Researcher: The target is a MarR family transcriptional regulator from Malikia.

Target sequence: MSFQRFLSLVEALRESPTYPGMDPIEERMLNAMAVTWHAGTRLTVMAAMHMFPTISPSTVHRRLKTLRAKGLIELVPDLEDNRIKYVQATGRTEEYFALLGRCMAQAQLHVES

Starting binder sequence: DEFFREARSMARFAMSAADEVLAEYGHNPEIRRFYRLLRRHARILLRLPEGDERRAQYLMGAIGYGLSEMARYAKQADDEANQ

Structure prediction before any mutation:
């Protein structure tokens, strides 16, 4: 029951006017990158391209560009080696994660009432 | 602090939902893998000191990843069972 409610809330999130309009691959990538970011670890583009064994590196690279175009990430070159680039979350991504958390918290409150 | 109250409520919900999926699909190694990821990050969020809102936000994303991946593999298992 709680799981089906989660699925319904995720679908409602995608219809919200504040939702950034991500496709399923972009959502999956962005949420997965949060695993690295919460620990304070900088994520390189090369590391991101290898995070997803079922998605080709070229597809991942293309989706990094669309996430950037949507204002969800920045690609920041390393100051000492400009061949290294980091994937950095923007405030819009942080707002998206907060919205996702609020949706799940709302699901918990409905269970209690 | 309302934000952190909501964050902890979210973590508890995610663990409860993941437990439901694990109970039905726990023989699937990918579901077990993402359950462990989700539970680890939910536990970190529950212990996170108030004031670290940015890290809490990233933990919400990581928990969402675990739950969404469990959902994806559960659907795959259902599709295979119906062949």
């Amino acid at each position: 029951m709680s799981f089906q409610r989660f699925l319904s809330l995720v679908e409602a999130l995608r219809e919200s006017p504040t939702y950034p309009g991500m496709d399923p691959i972009e959502e999956r990538m962005l949420n997965a990158m949060a695993v690295t970011w919460h620990a304070g670890t900088r994520l390189t583009v090369m590391a991101a391209m290898h995070m997803f064994p079922t998605i080709s590196p070229s597809t991942v690279h293309r989706r990094l560009k669309t996430l950037r175009a949507k204002g969800l990430i920045e690609l920041v070159p390393d100051l000492e080696d400009n061949r290294i680039k980091y994937v950095q979350a923007t405030g819009r991504t942080e707002e998206y994660f907060a919205l996702l958390g609020r949706c799940m918290a709302q699901a918990q409150l409905h269970v209690e009432s | 602090d309302e934000f952190f109250r909501e964050a902890r409520s979210m973590a508890r919900f995610a663990m409860s939902a993941a437990d439901e999926v694990l109970a039905e699909y726990g023989h699937n190694p990918e579901i077990r893998r993402f359950y462990r990821l989700l539970r680890r990050h939910a536990r970190i969020l529950l212990r996170l000191p108030e004031g670290d809102e940015r890290r809490a936000q990233y933990l919400m994303g990581a928990i969402g990843y675990g739950l969404s991946e469990m959902a994806r593999y559960a659907k795959q298992a259902d599709d295979e069972a119906n062949q």

Modeller: Every structure and outcome here is a computational prediction, and none comes from an experiment.

Researcher: The first step is p.Glu6Gln in the binder's first helix, where Glu6 grazes the target's Arg102 and Ala105. What happens?

Modeller: It is predicted to weaken binding greatly, and no reliable placement emerges. Glutamine keeps the size but drops the charge, so attraction to Arg102 may matter more than the light contact suggests.

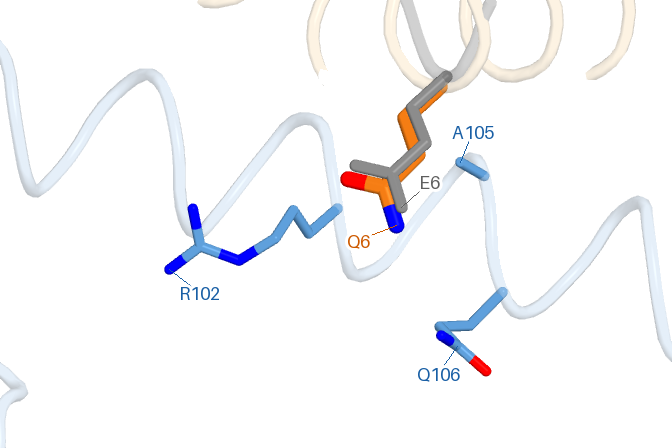
The binder's p.Glu6Gln, overlaid on the earlier pose near target Arg102, Ala105 and Gln106, with the old side chain gray, the new one orange and target residues blue. The close-ups each come from a single predicted structure, whose polar contacts are dashed; the discussion ignores those that don't recur across predictions.

Researcher: In the binder's third helix, Glu69 forms a salt bridge with the target's Arg28. What about p.Glu69Arg?

Modeller: The variant is predicted to bind far worse, with its position uncertain. Reversing the charge probably turns attraction into repulsion.

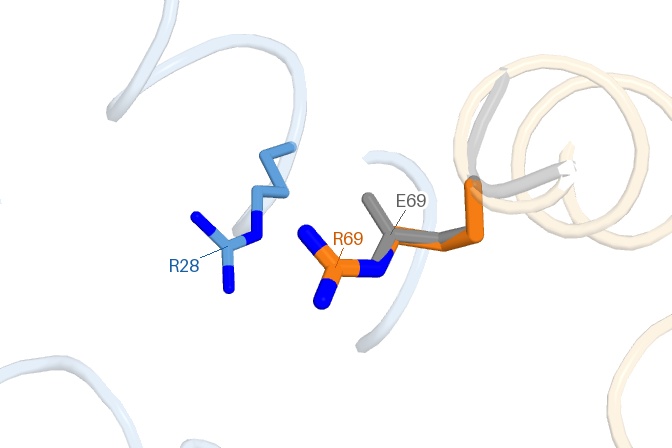
The p.Glu69Arg mutation, overlaid on the earlier pose beside target Arg28.

Researcher: What about p.Glu6Arg with p.Leu67Ile? Glu6 skirts the target's Arg102 and Ala105, while Leu67 rests against its Phe3 and Phe6.

Modeller: Together they are predicted to be very damaging, leaving no trustworthy pose. Arginine could repel Arg102, and isoleucine, branched near its backbone, could fit the rings poorly. The pairing hides each one's share.

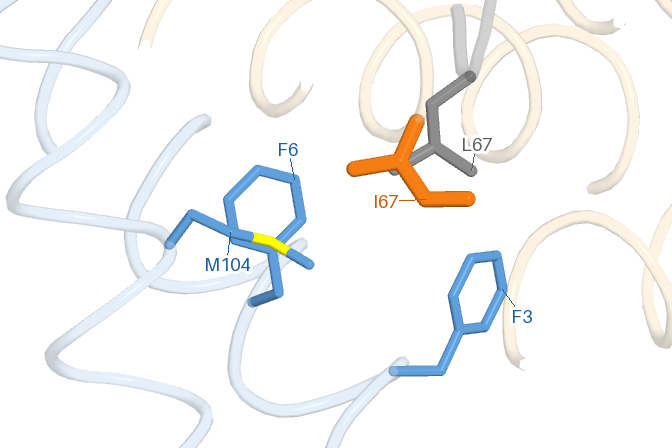
The p.Leu67Ile mutation with target Phe3, Phe6 and Met104.

Researcher: The binder's Tyr65 lies against the target's Asn31 and Ala32. How does p.Tyr65Ala fare?

Modeller: Predicted binding weakens sharply, and the docking becomes doubtful. A methyl group presumably cannot cover the surface that the ring does.

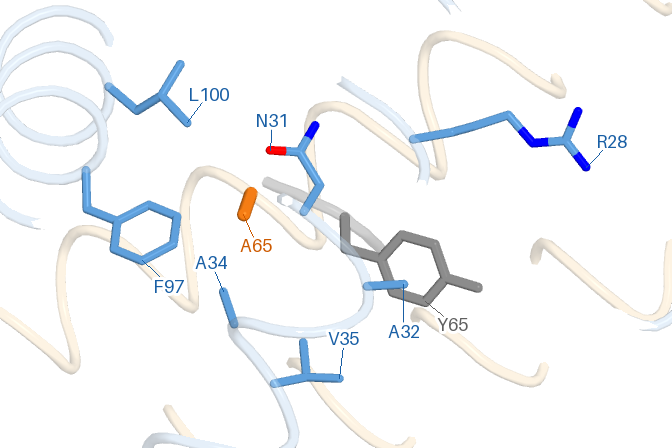
The p.Tyr65Ala mutation with target residues including Arg28, Asn31 and Ala32.

Researcher: Ser16, in the binder's first helix, has no consistent partner on the target. What does p.Ser16Lys do?

Modeller: It is predicted to bind much worse, without a dependable pose. The contacts don't explain this, though a long, charged side chain may be awkward near the target's Ser2.

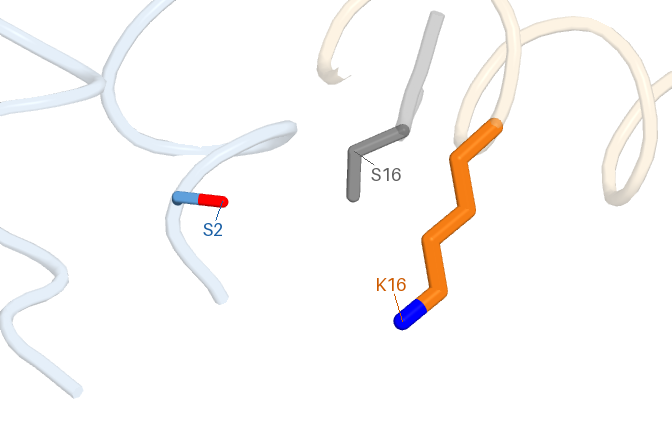
The p.Ser16Lys mutation near target Ser2.

Researcher: The binder's Arg72 sits close to a like charge, the target's Arg28. And p.Arg72Lys?

Modeller: That is predicted to be strongly damaging, with no clear binding arrangement. Lysine keeps the positive charge, so the contacts offer no obvious cause.

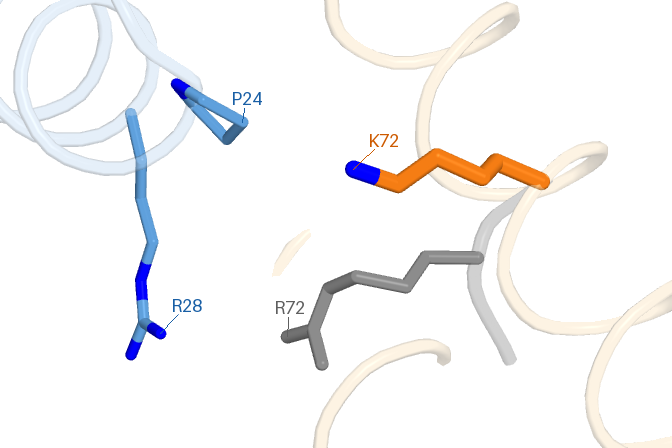
The p.Arg72Lys mutation with target Pro24 and Arg28.

Researcher: Does p.Arg72Gln, which puts a neutral residue beside the same target arginine, behave differently?

Modeller: It too is predicted to weaken binding greatly and leaves the pose unresolved. Simple repulsion would suggest a gain. Since both replacements lose, arginine itself may contribute something the contacts don't reveal.

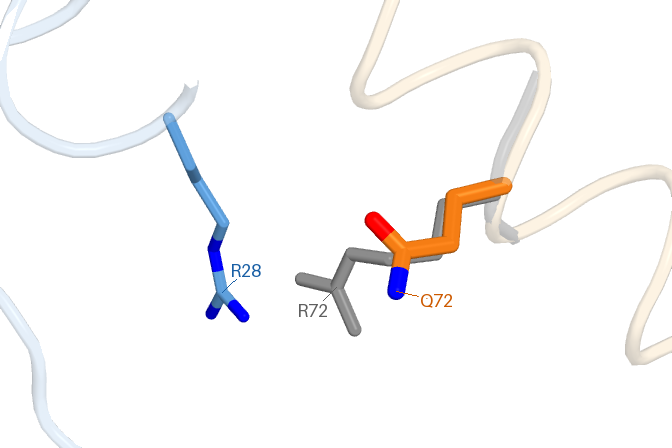
The p.Arg72Gln mutation, overlaid on the earlier pose beside target Arg28.

Researcher: Next come p.Arg55Ser and p.Gln57Arg in the third helix. Arg55 leans on the target's His38 and hydrogen-bonds to its backbone, and Gln57 meets the target's Glu94.

Modeller: The pair is predicted to bind far worse, and its placement is unreliable. Serine is probably too short to keep the backbone bond, but either mutation could be responsible.

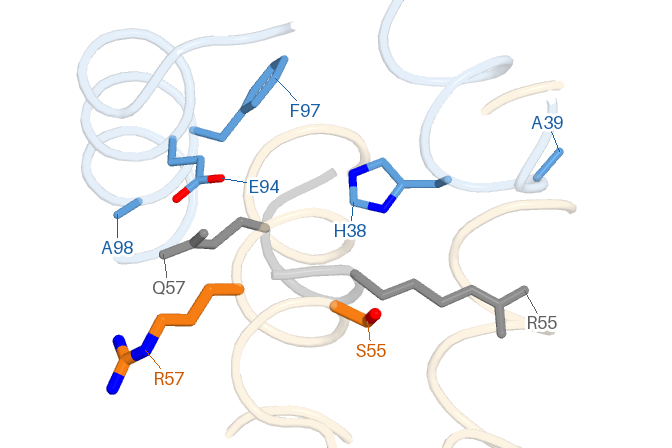
The p.Arg55Ser and p.Gln57Arg mutations with target residues including His38, Glu94 and Phe97.

Researcher: How about p.Glu20Ser with p.Ser68Ile? The binder's Glu20 hydrogen-bonds to the target's Ser2 and to the backbone of Met1 and Ser2, while Ser68 brushes the target's Phe6.

Modeller: The combination is predicted to be highly damaging, with no convincing complex. Serine may not reach the start of the target chain, and isoleucine may crowd its surroundings. Their effects can't be separated.

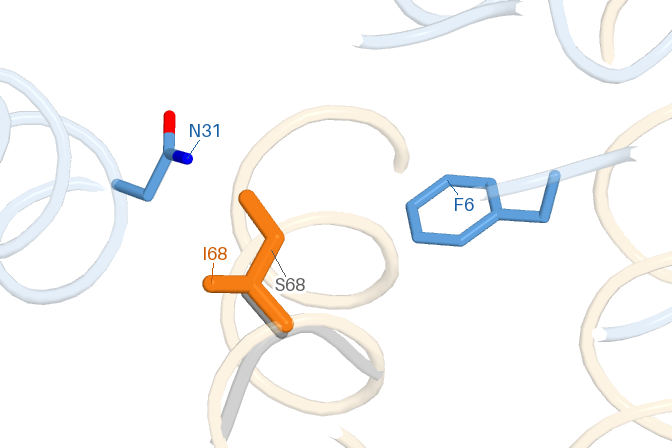
The p.Ser68Ile mutation, overlaid on the earlier pose near target Phe6 and Asn31.

Researcher: The binder's Ala62 nestles against the target's Ala34 and Val35. What follows from p.Ala62Ser?

Modeller: A large weakening of binding is predicted, and the pose becomes uncertain. A hydroxyl against nonpolar side chains likely gives up water without finding a hydrogen-bond partner.

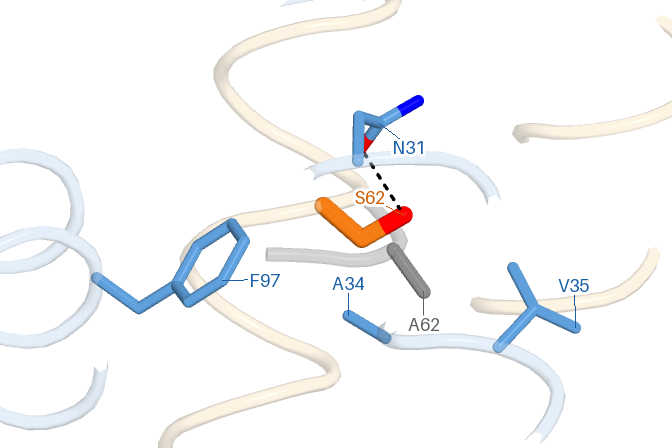
The p.Ala62Ser mutation with target Asn31, Ala34, Val35 and Phe97.

Researcher: What about p.Val21Ile with p.Gln57Tyr? Val21 touches the target's Phe3, and Gln57 its Glu94.

Modeller: These are predicted to be tolerated, with essentially no change, so the baseline stays. Ile21 still meets Phe3, and Tyr57 reaches Phe97 and Ala98 as well as Glu94. The binder's Ser9 gains contact with the target's Ala105 and Gln108, and its Arg12 with Gln108, but its Arg54 and Tyr58 lose packing against Glu94. Gains and losses may cancel.

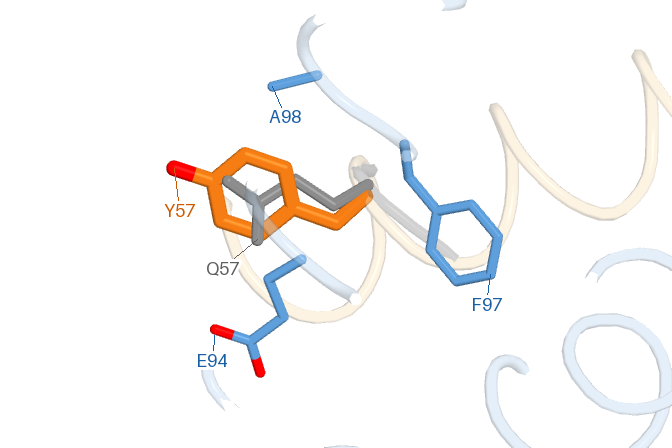
The p.Gln57Tyr mutation with target Glu94, Phe97 and Ala98.

Researcher: Gly61, in the binder's third helix, lightly touches the target's Asn31, Ala34 and Phe97. What does p.Gly61Asn give?

Modeller: It is predicted to bind much worse, with no credible docking. The helix probably passes too close to the target here to accommodate asparagine.

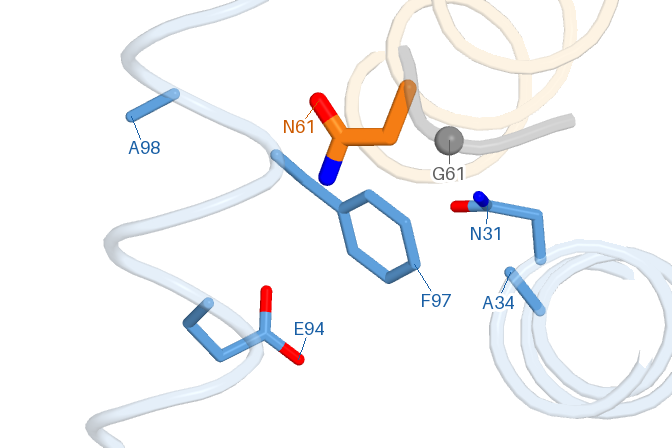
The p.Gly61Asn mutation with target residues including Asn31, Ala34 and Phe97.

Researcher: And p.Gln57Arg alone, replacing the glutamine that lies against the target's Glu94?

Modeller: It is predicted to weaken binding substantially. No salt bridge with Glu94 appears; the pose shifts, and Arg57 only grazes the target's Phe97 and Gly101. The binder's Glu30, Arg33 and Phe34 now neighbor the target's Arg28, while Met10 loses the target's Gly101 and Phe13 loses its Met104 and Gln108. That lost packing plausibly outweighs the new contacts.

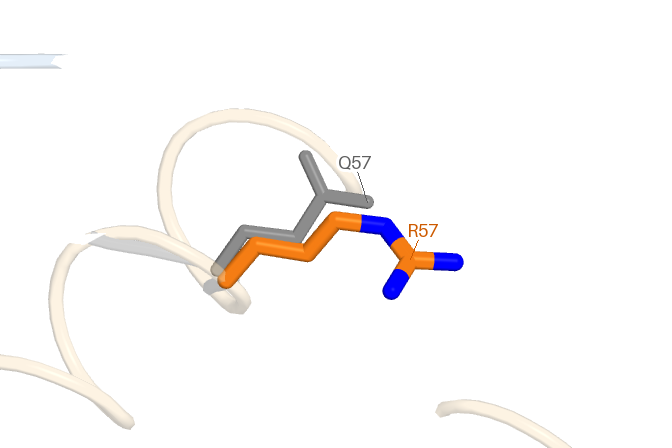
The p.Gln57Arg mutation, with the old binder overlaid on the new pose and no target residue close enough to draw.

Researcher: Consider p.Leu37Tyr with p.Leu59Met. Leu37, in the binder's second helix, skims the target's Val35, and Leu59 presses against its His38.

Modeller: They are predicted to be severely damaging, and no dependable pose results. A bulkier ring or a more flexible chain might upset the packing of the binder's own helices, but neither is isolated.

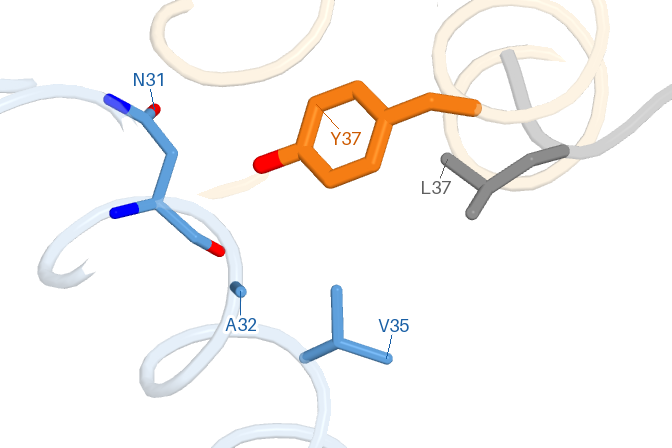
The p.Leu37Tyr mutation with target Asn31, Ala32 and Val35.

Researcher: What about p.Glu20Arg, at the glutamate that hydrogen-bonds to the target's Met1 and Ser2?

Modeller: The prediction is that it binds far worse, with its placement in doubt. A carboxylate suits the exposed backbone NH groups near the start of a helix, whereas arginine cannot accept those bonds. Losing the carboxylate could also account for the earlier variant carrying Ser20.

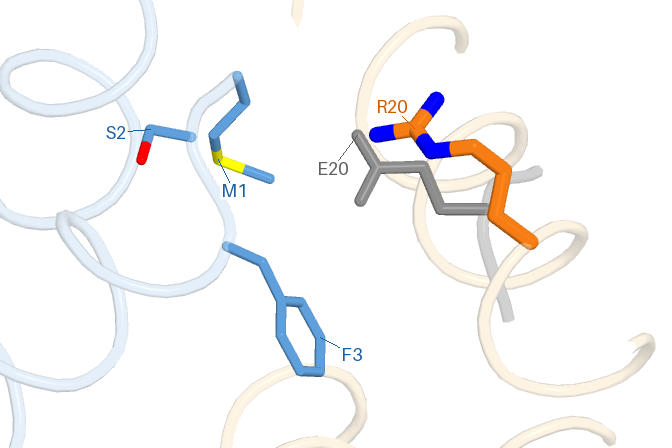
The p.Glu20Arg mutation with target Met1, Ser2 and Phe3.

Researcher: The binder's Ser9 makes only glancing contact with the target's Ala105 and Gln108. How does p.Ser9Gly fare?

Modeller: It is predicted to strengthen binding and becomes the baseline. Gly9 touches the same residues just as lightly, but the binder's Glu6 now settles against the target's Arg102 and Ala105, and Ser16 hydrogen-bonds to the target's Ser2. Removing the side chain may let the first helix sit closer, despite glycine's usual cost to helix stability.

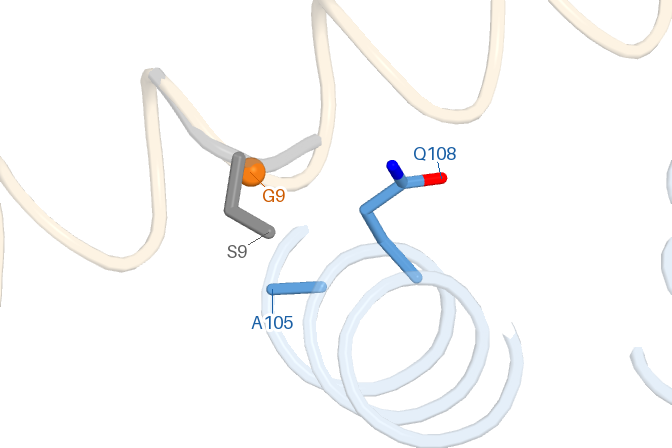
The p.Ser9Gly mutation with target Ala105 and Gln108.

Researcher: On that baseline, what does p.Gln57Ala do where glutamine meets the target's Glu94?

Modeller: It is predicted to be very damaging, leaving the pose undetermined. With tyrosine tolerated in a pair and arginine unfavorable, this position may need a sizeable, uncharged side chain that stays against Glu94.

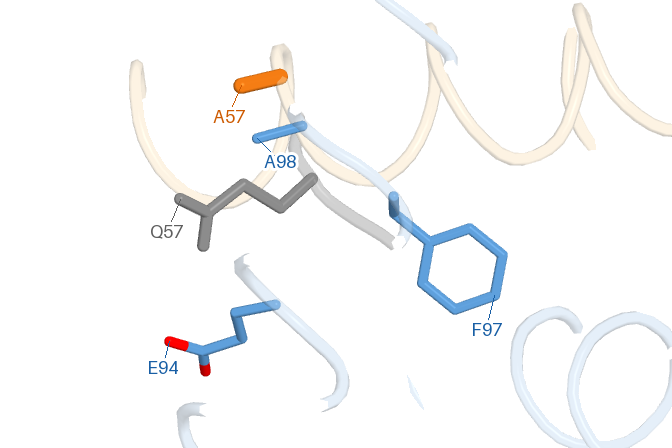
The p.Gln57Ala mutation with target Glu94, Phe97 and Ala98.

Researcher: Now p.Ala62Ile with p.Leu67Ala. In the baseline, Ala62 contacts the target's Val35, and Leu67 its Phe6.

Modeller: Predicted binding weakens greatly, so neither is kept. Ile62 spreads over the target's Ala34, Val35 and His38, Ala67 still meets Phe6, and the binder makes further contacts with the target's Val111 and His38. However, the binder's Glu6 loses Arg102 and Ala105, and Met10 loses the target's Gly101. Added bulk at one site or lost bulk at the other may tilt the first helix.

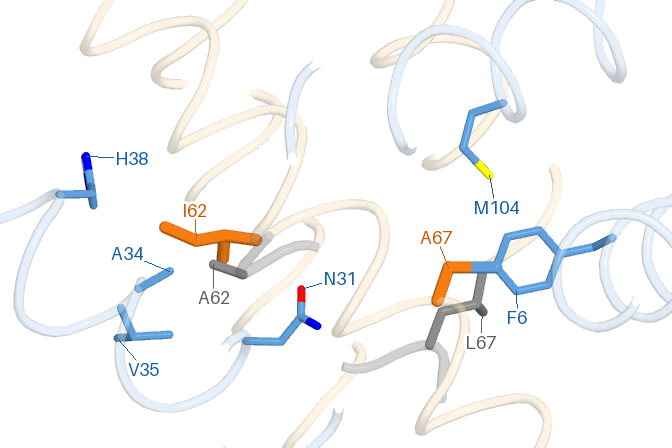
The p.Ala62Ile and p.Leu67Ala mutations with target residues including Phe6, Ala34, Val35 and His38.

Researcher: What about p.Glu24Arg with p.Gly64Met? The binder's Glu24 has no lasting target contact, and Gly64 just brushes the target's Asn31, Leu100 and Met104.

Modeller: The pair is predicted to be advantageous and becomes the baseline. Arg24 also lacks a steady partner, while Met64 fits against the target's Phe6, Asn31 and Leu100. Flexible methionine plausibly fills a largely hydrophobic gap, although no variant isolates it from Arg24.

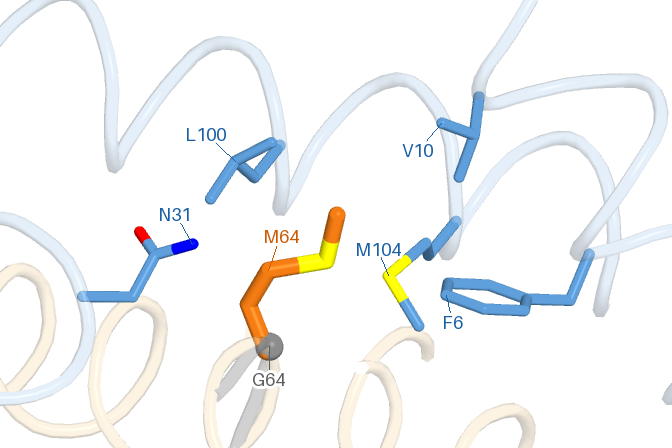
The p.Gly64Met mutation with target Phe6, Val10, Asn31, Leu100 and Met104.

Researcher: Which design comes out best overall?

Modeller: The one carrying p.Ser9Gly, p.Glu24Arg and p.Gly64Met. It is predicted to bind far better than the start, with a confidently modelled interface.

Final binder sequence: DEFFREARGMARFAMSAADEVLARYGHNPEIRRFYRLLRRHARILLRLPEGDERRAQYLMGAIMYGLSEMARYAKQADDEANQ

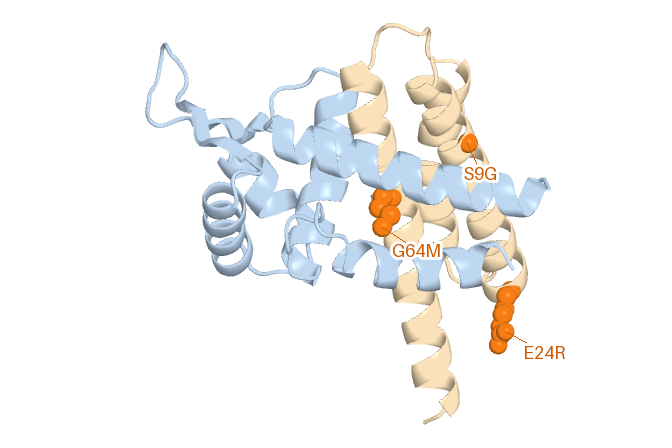
The whole final complex, with the target pale blue, the binder pale orange and side chains that differ from the start as orange spheres.

Researcher: So what does this target want from a binder?

Modeller: The predictions favor nonpolar and aromatic packing from the binder's first and third helices. Met10 and Phe13 cover the target around Met104, while Ala17, Val21 and Ala71 meet its Phe3. Tyr58 and Met60 lie against its Phe97, Met64 and Leu67 against its Phe6, and Tyr65 against its Asn31 and Ala32.

Around that packing, they favor acidic binder residues at 6, 20 and 69, facing the target's Arg102, chain start and Arg28. The binder's His41 and Arg55 hydrogen-bond to the target's His38, and Arg54 and Tyr58 engage its Glu94. Position 57 appears to suit glutamine or possibly tyrosine, and 72 arginine.

The predictions also favor glycine at 9 and 61 and alanine at 62. They argue against removing or reversing those acidic charges, trimming Tyr65 or Gln57, placing lysine at 16 or arginine at 57, and adding polar groups at 61 or 62.